Side-chain variants of a nanobody against ATP synthase F1 subunit epsilon

An isoleucine on a strand of the target, ATP synthase F1 subunit epsilon, lay where several parts of a nanobody (VHH) met. Around it were other nonpolar side chains, threonines, glutamates and an arginine.

Target sequence: MLVNIINLEKIIYSDETDEAVLPGREGQLTILPHHAPLITLLKKGKIKLRKKGEERLFEIDEGILEVNPKEVNILVTLPANAAH

Starting nanobody: EVQLVESGGRLVRTGGSLRLSCAASGFTFSTQLMGWFRQAPGKEREVVAAIATSGSLTWHADFVKGRFTISRDNAKNTVYLQMNSLKPEDTAVYYCAAHTTFYGTSPEYIEYWGQGTQVTVSS

This is the structural model for those sequences.
């Protein structure tokens, strides 16, 4: 599934991904390929993306997760010191 | 008692602009994901835009991107939809919705709905 992480209209990640684990407001969310469409809030925490055993982590302050048949869009604000 | 009251829908010409408002009461507005949906006659409701709790993070459907802007004022418990460059295909009843999660475009997953406001765009 194509996963995009977007900050202030700027794409900061875009790749095919096997699994996305996100900090949903009511608990951890796991998004797999062909997940039903949804839009939900993400709270402060870490997004974990897994591709063929390789993991990537992104710290976020707040987010909107949008899952559609084409792709997974993760609109985020970043913590003040997460830019490196 | 939860209430969402949309207003501002009217007849406008193609290329025109319109601002919708949704006044909310009966729940903690500042903690809710807010959204706008629309439904044209004979079509399913579809999500148009969503806005996170602080108002700094927004999502817009591709078919309105660059033309519509969602905003909120948490002090006034109000969500807005600024609609520019209107097209006849934007003709629909526009609904305000509130929930922590929206599931697809199906209304059975939306916890709170407004009554809707009609927007009509003429050629």
């Amino acid at each position: 599934m194509l996963v995009n992480i977007i900050n202030l209209e700027k794409i900061i990640y875009s790749d095919e991904t096997d699994e996305a684990v996100l900090p949903g407001r009511e608990g951890q969310l796991t998004i797999l390929p062909h997940h039903a469409p949804l839009i939900t809030l993400l709270k402060k925490g870490k997004i974990k993306l897994r591709k063929k055993g390789e993991e990537r982590l992104f710290e976020i302050d707040e987010g909107i997760l949008e899952v559609n048949p084409k792709e997974v869009n993760i609109l985020v604000t970043l913590p003040a010191n997460a830019a490196h | 008692e939860v209430q969402l009251v949309e207003s501002g829908g009217r007849l406008v010409r193609t290329g025109g602009s319109l601002r919708l408002s949704c006044a909310a009461s009966g729940f903690t507005f500042s903690t809710q994901l807010m959204g706008w949906f629309r439904q044209a006659p004979g079509k399913e409701r579809e999500v148009v835009a969503a806005i996170a709790t602080s108002g700094s993070l927004t999502w817009h459907a591709d078919f309105v991107k660059g033309r519509f802007t969602i905003s909120r004022d948490n002090a006034k418990n109000t969500v807005y939809l600024q609609m520019n460059s209107l097209k006849p295909e934007d003709t629909a009843v526009y609904y305000c919705a509130a929930h922590t999660t929206f599931y697809g475009t199906s209304p059975e997953y939306i916890e709170y709905w407004g009554q809707g406001t009609q927007v009509t765009v003429s050629s």

Residues are numbered sequentially along each chain, without an antibody numbering scheme. All structures and effects on binding were computed rather than measured, each outcome being a judgement of a predicted interface.

That isoleucine was target I39. At the start, binder L33 (CDR1), V47 (framework) and W59 (CDR2) rested against it, while CDR3 ran along target L38 to T40. CDR2 also covered a second patch, where binder L57 lay across target E62 to I64 and L75 to T77. Each step made one mutation in the working design, meaning the best design so far, and was compared with it.

1. For the Q32R variant, the interface with the target was predicted to be far worse. Binder Q32, in CDR1, had only grazed target R25, and with arginine there the nanobody could not be placed reliably. Repulsion between neighboring positive charges is a plausible cause. The starting nanobody remained the working design.

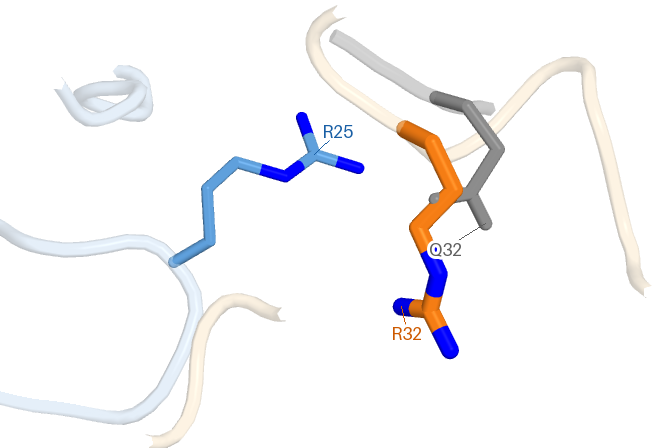
Q32R is shown near target R25, with the old side chain gray, the new one orange and the target's residues blue. These views use one predicted model apiece and draw its polar contacts as dashes; a bond that most other predictions lack is treated as absent in the text.

2. Variant G104L was predicted to enhance affinity. The glycine in CDR3 had made only glancing contact with target P37 and L38. Leucine settled against P37, L38 and I39, and its backbone hydrogen-bonded to that of P37. Binder T101 also gained contact with target L38, and binder T105 with P37, although binder L33 lost touch with target T40. The leucine probably covered nonpolar surface that glycine had left open. G104L was carried forward.

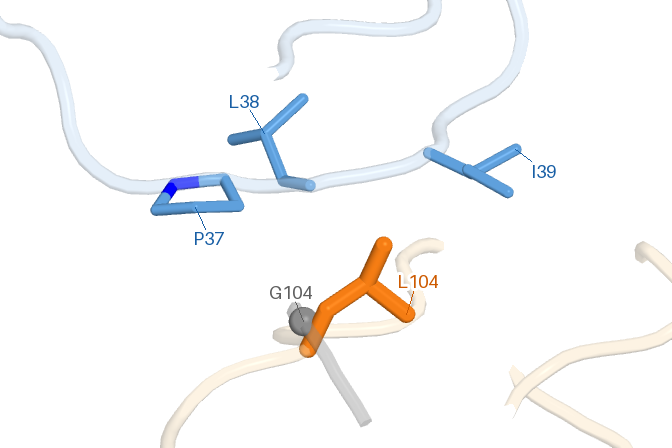
G104L is shown with target P37, L38 and I39.

3. With A52N installed, the nanobody was expected to be a superior binder. Alanine at this CDR2 position had leaned on target I64. Asparagine kept that contact and added a hydrogen bond to target E62. A short amide can donate to a carboxylate while adding only modest bulk, which may explain the gain. A52N joined G104L in the working design.

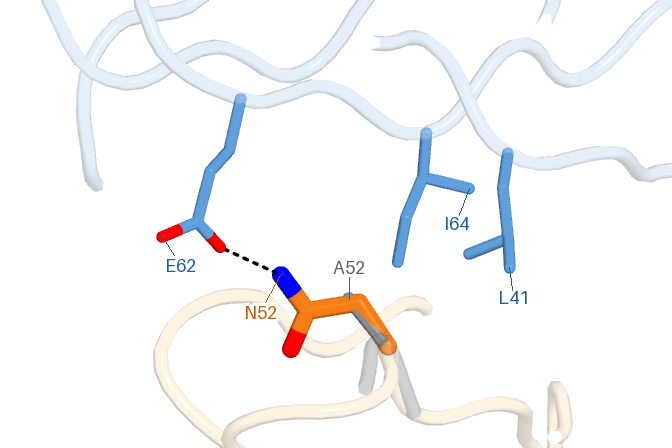
A52N is shown with target L41, E62 and I64.

4. Predicted binding after N52R deteriorated sharply. Asparagine had bonded to target E62 while touching I64, whereas the arginine variant gave no dependable model of the complex. A positive charge might seem a natural partner for E62, but this long side chain probably lacked room. N52 was kept.

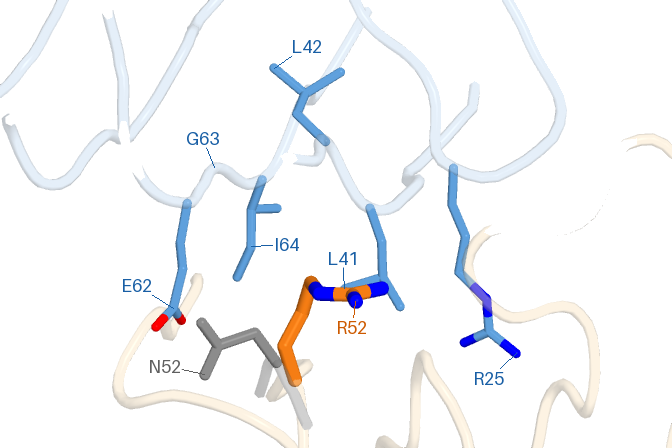
N52R is shown laid onto the earlier design's pose, with target R25, L41, L42, E62, G63 and I64.

5. For the S56N variant, the modelled interface bound about as well as before. Serine and asparagine at this CDR2 position each hydrogen-bonded to target E62, so one small polar group apparently stood in for the other. A new hydrogen bond from binder T100 to target E26 brought no evident benefit, and the working design kept S56.

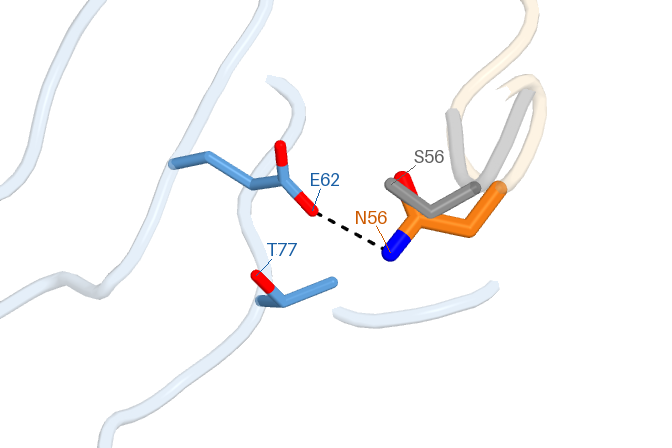
S56N is shown with target E62 and T77.

6. Variant L104Y was computed to lower affinity. Of the leucine's partners, target P37, L38 and I39, tyrosine retained only P37, and the backbone hydrogen bond disappeared. Binder T101 also lost its packing against target T40, and binder T105 its contact with P37. The broad, rigid ring probably could not sit where the branched leucine had. L104 stayed.

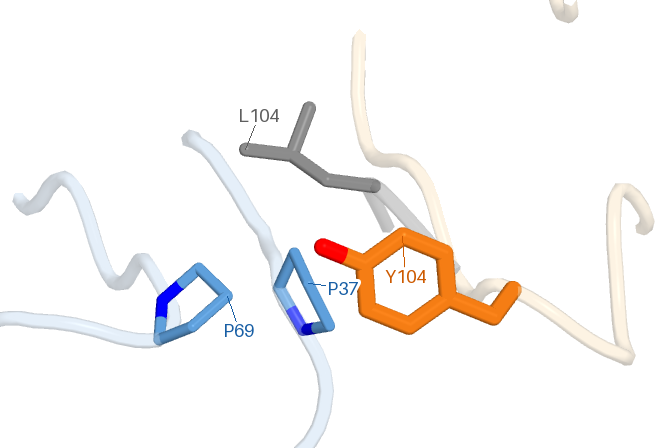
L104Y is shown with target P37 and P69, the old binder being laid onto the new pose.

7. With F102L installed, the nanobody was predicted to be a far inferior binder. This CDR3 residue kept its main-chain hydrogen bond with target I39, but leucine no longer pressed against I39 as phenylalanine had. In CDR2, binder S54 lost its hydrogen bond to target E62. The aromatic ring seems to have supplied a fit that hydrophobicity alone could not, and F102 was retained.

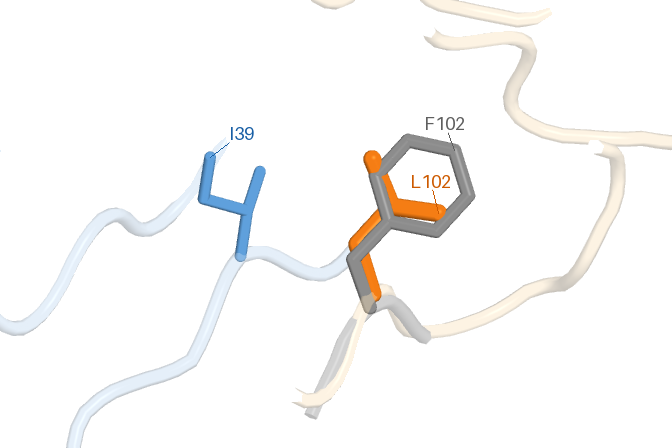
F102L is shown with target I39.

8. Modelled binding after T101I fell steeply. Threonine in CDR3 had touched target L38 and T40 and hydrogen-bonded to T40. Isoleucine preserved the packing but lacked the hydrogen bond. Both side chains branch at the beta carbon, so the comparison points to the threonine hydroxyl, although the extra bulk of isoleucine may also have mattered. T101 stayed.

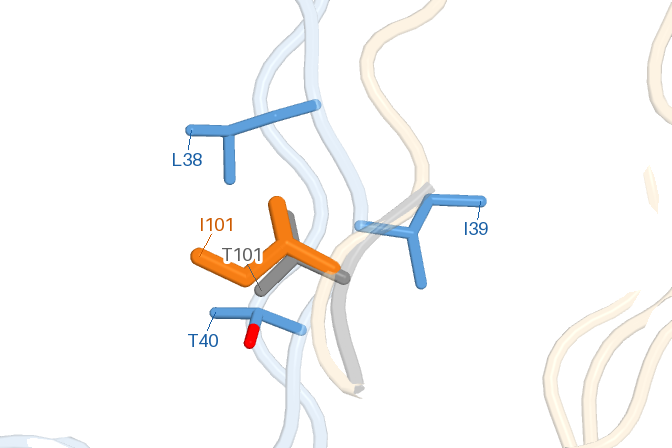
T101I is shown with target L38, I39 and T40.

9. For the S54P variant, the interface was predicted to bind much as before. Serine in CDR2 had hydrogen-bonded to target E62, whereas proline simply lay against it, and binder T100 gained a hydrogen bond to target E26. The serine's bond may have been dispensable because E62 had other partners in the loop, or the new contacts may have offset its loss. The mutation was not adopted.

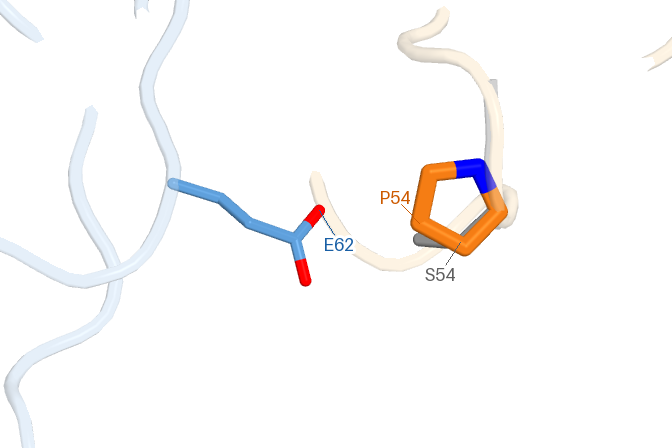
S54P is shown with target E62.

10. Variant T101W was predicted to reduce affinity greatly. Threonine had fitted against target L38 and T40, but no trustworthy bound arrangement emerged with tryptophan. The mutation removed the hydroxyl and introduced a double ring that was probably too large to lie beside the target strand. The working design was unchanged.

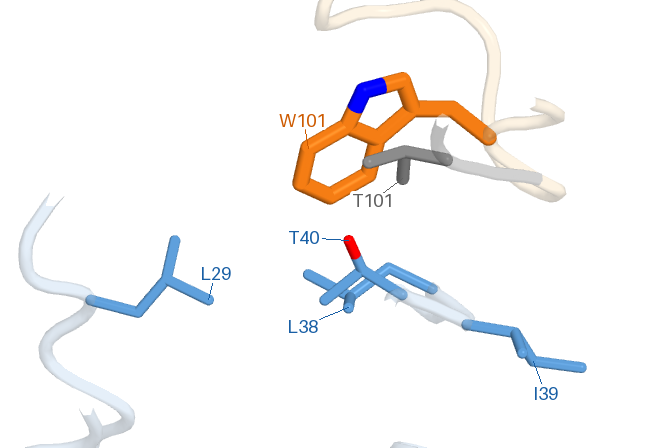
T101W is shown with target L29, L38, I39 and T40.

11. With T53Y installed, the nanobody was expected to be a poorer binder. Binder T53 in CDR2, bonded to target E62 at the start, only brushed target R25 and L41 in the working design. Tyrosine found no consistent partner, and the backbone of binder T31 lost its hydrogen bond to R25. The ring may have disturbed neighboring CDR1 while offering nothing in return. T53 was kept.

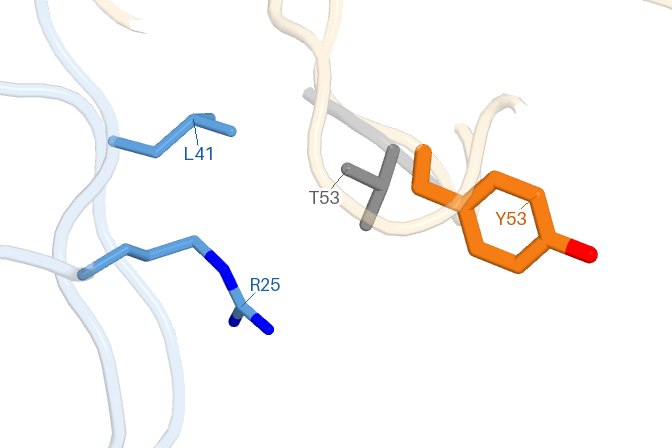
T53Y is shown with target R25 and L41.

12. Computed binding after T31A remained comparable. This CDR1 residue hydrogen-bonded to target R25 through its backbone, and alanine did the same, which probably explains why trimming the side chain mattered so little. The bond between binder T100 and target E26 appeared again without a net gain. The working design retained T31.

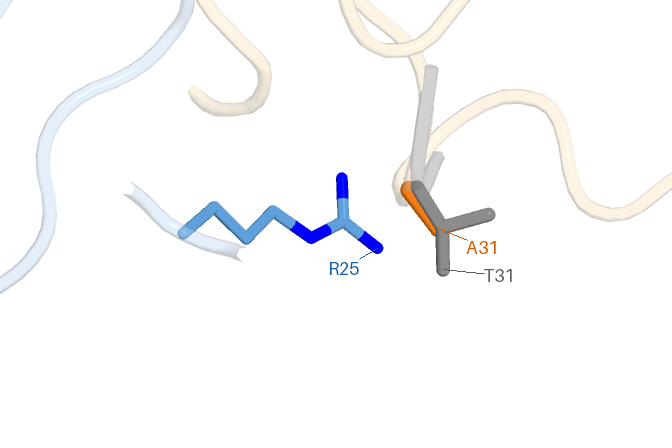
T31A is shown with target R25.

13. For the T101Y variant, the predicted interface was much poorer. The threonine's contacts with target L38 and T40 gave way to a complex too uncertain to interpret. Tyrosine has a hydroxyl too, but carries it at the far end of a ring, presumably too distant from the backbone to replace the bond to T40. The mutation was set aside.

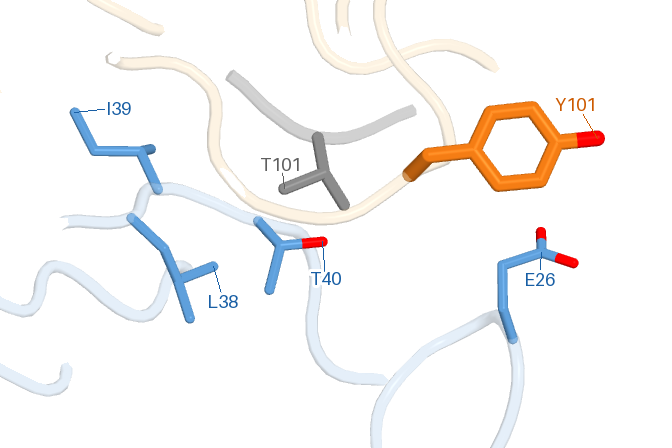
T101Y is shown with target E26, L38, I39 and T40.

14. Variant N52P was computed to weaken affinity severely. Asparagine had engaged target E62 and I64, whereas the proline variant had no convincing position on the target. Proline cannot donate a hydrogen bond and restricts the backbone, so it may have both removed a partner of E62 and distorted CDR2. Its acceptance at nearby position 54 was no guide here, and N52 stayed.

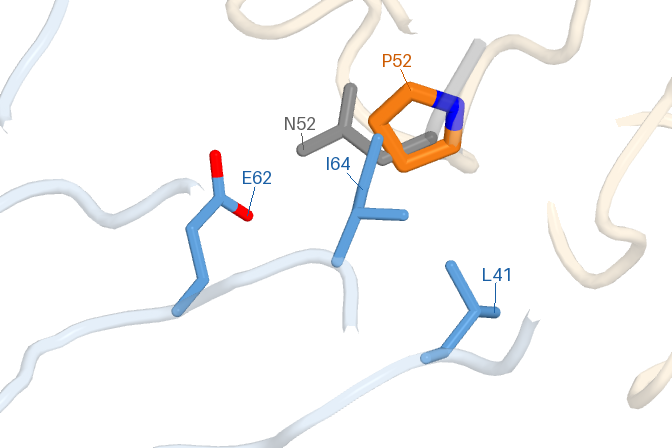
N52P is shown with target L41, E62 and I64.

15. With T101L installed, the nanobody was predicted to be a much weaker binder. No reliable complex was available to compare with the threonine's hold on target L38 and T40. Like isoleucine, tryptophan and tyrosine, leucine is larger than threonine and lacks a hydroxyl near the backbone, and either feature could account for all these results. T101 remained.

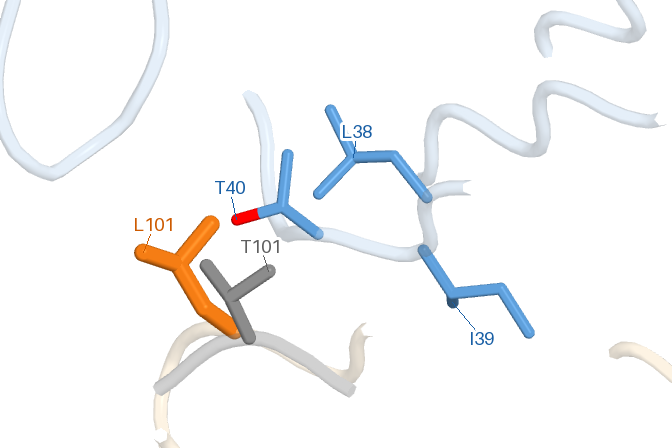
T101L is shown with target L38, I39 and T40.

16. Predicted binding after H99S improved. Neither histidine nor serine at this CDR3 position made a persistent contact with the target, so the contacts do not explain the result. A smaller residue might have helped the adjoining loop settle, but that is conjecture. H99S was carried forward.

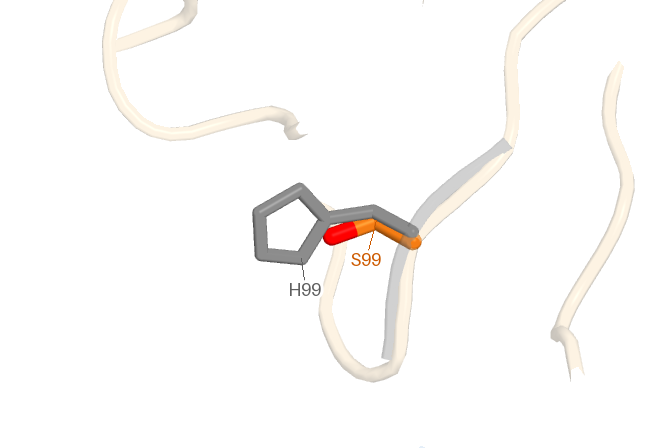
H99S is shown with no target residue close enough to be drawn.

The best design overall combined A52N, H99S and G104L. Its predicted binding was far better than that of the starting nanobody, and its interface was modelled with confidence.

Final nanobody: EVQLVESGGRLVRTGGSLRLSCAASGFTFSTQLMGWFRQAPGKEREVVAAINTSGSLTWHADFVKGRFTISRDNAKNTVYLQMNSLKPEDTAVYYCAASTTFYLTSPEYIEYWGQGTQVTVSS

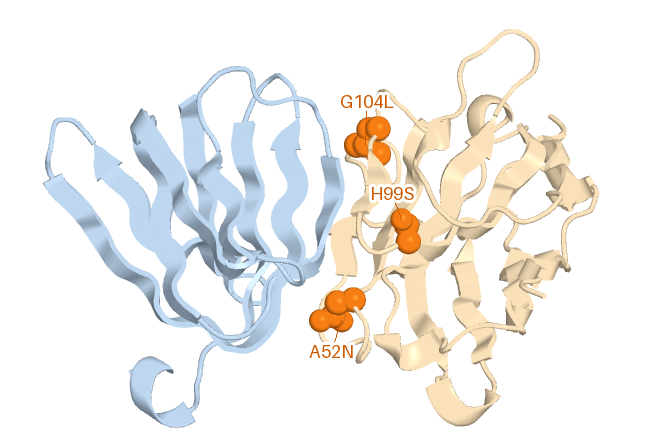
The whole final complex is shown with the target pale blue, the binder pale orange and the side chains that differ from the start as orange spheres.

Against this target, the predictions favored a CDR3 that followed target P37 to T40 closely, with backbone hydrogen bonds from binder T100, F102 and L104. They preferred threonine at binder position 101, small and able to bond to target T40, and phenylalanine over leucine at 102, beside target I39. At 104, leucine covered target P37 to I39 better than glycine or tyrosine. Binder L33, V47, A50 and W59 completed the nonpolar surround of I39, and binder L57 spanned the second patch, although none of these was varied.

Around target E62, the favored design offered small, neutral hydrogen-bond donors. Asparagine was the best residue tried at binder position 52, while 54 accepted proline and 56 accepted asparagine. Elsewhere on the binder, position 31 tolerated alanine, and serine was preferred to histidine at 99 despite making no lasting contact.

The predictions argued against arginine at binder position 32, arginine or proline at 52, tyrosine at 53 or 104, and every larger side chain tried at 101. Overall they favored well-fitted nonpolar groups around target I39 and short polar groups facing target T40 and E62.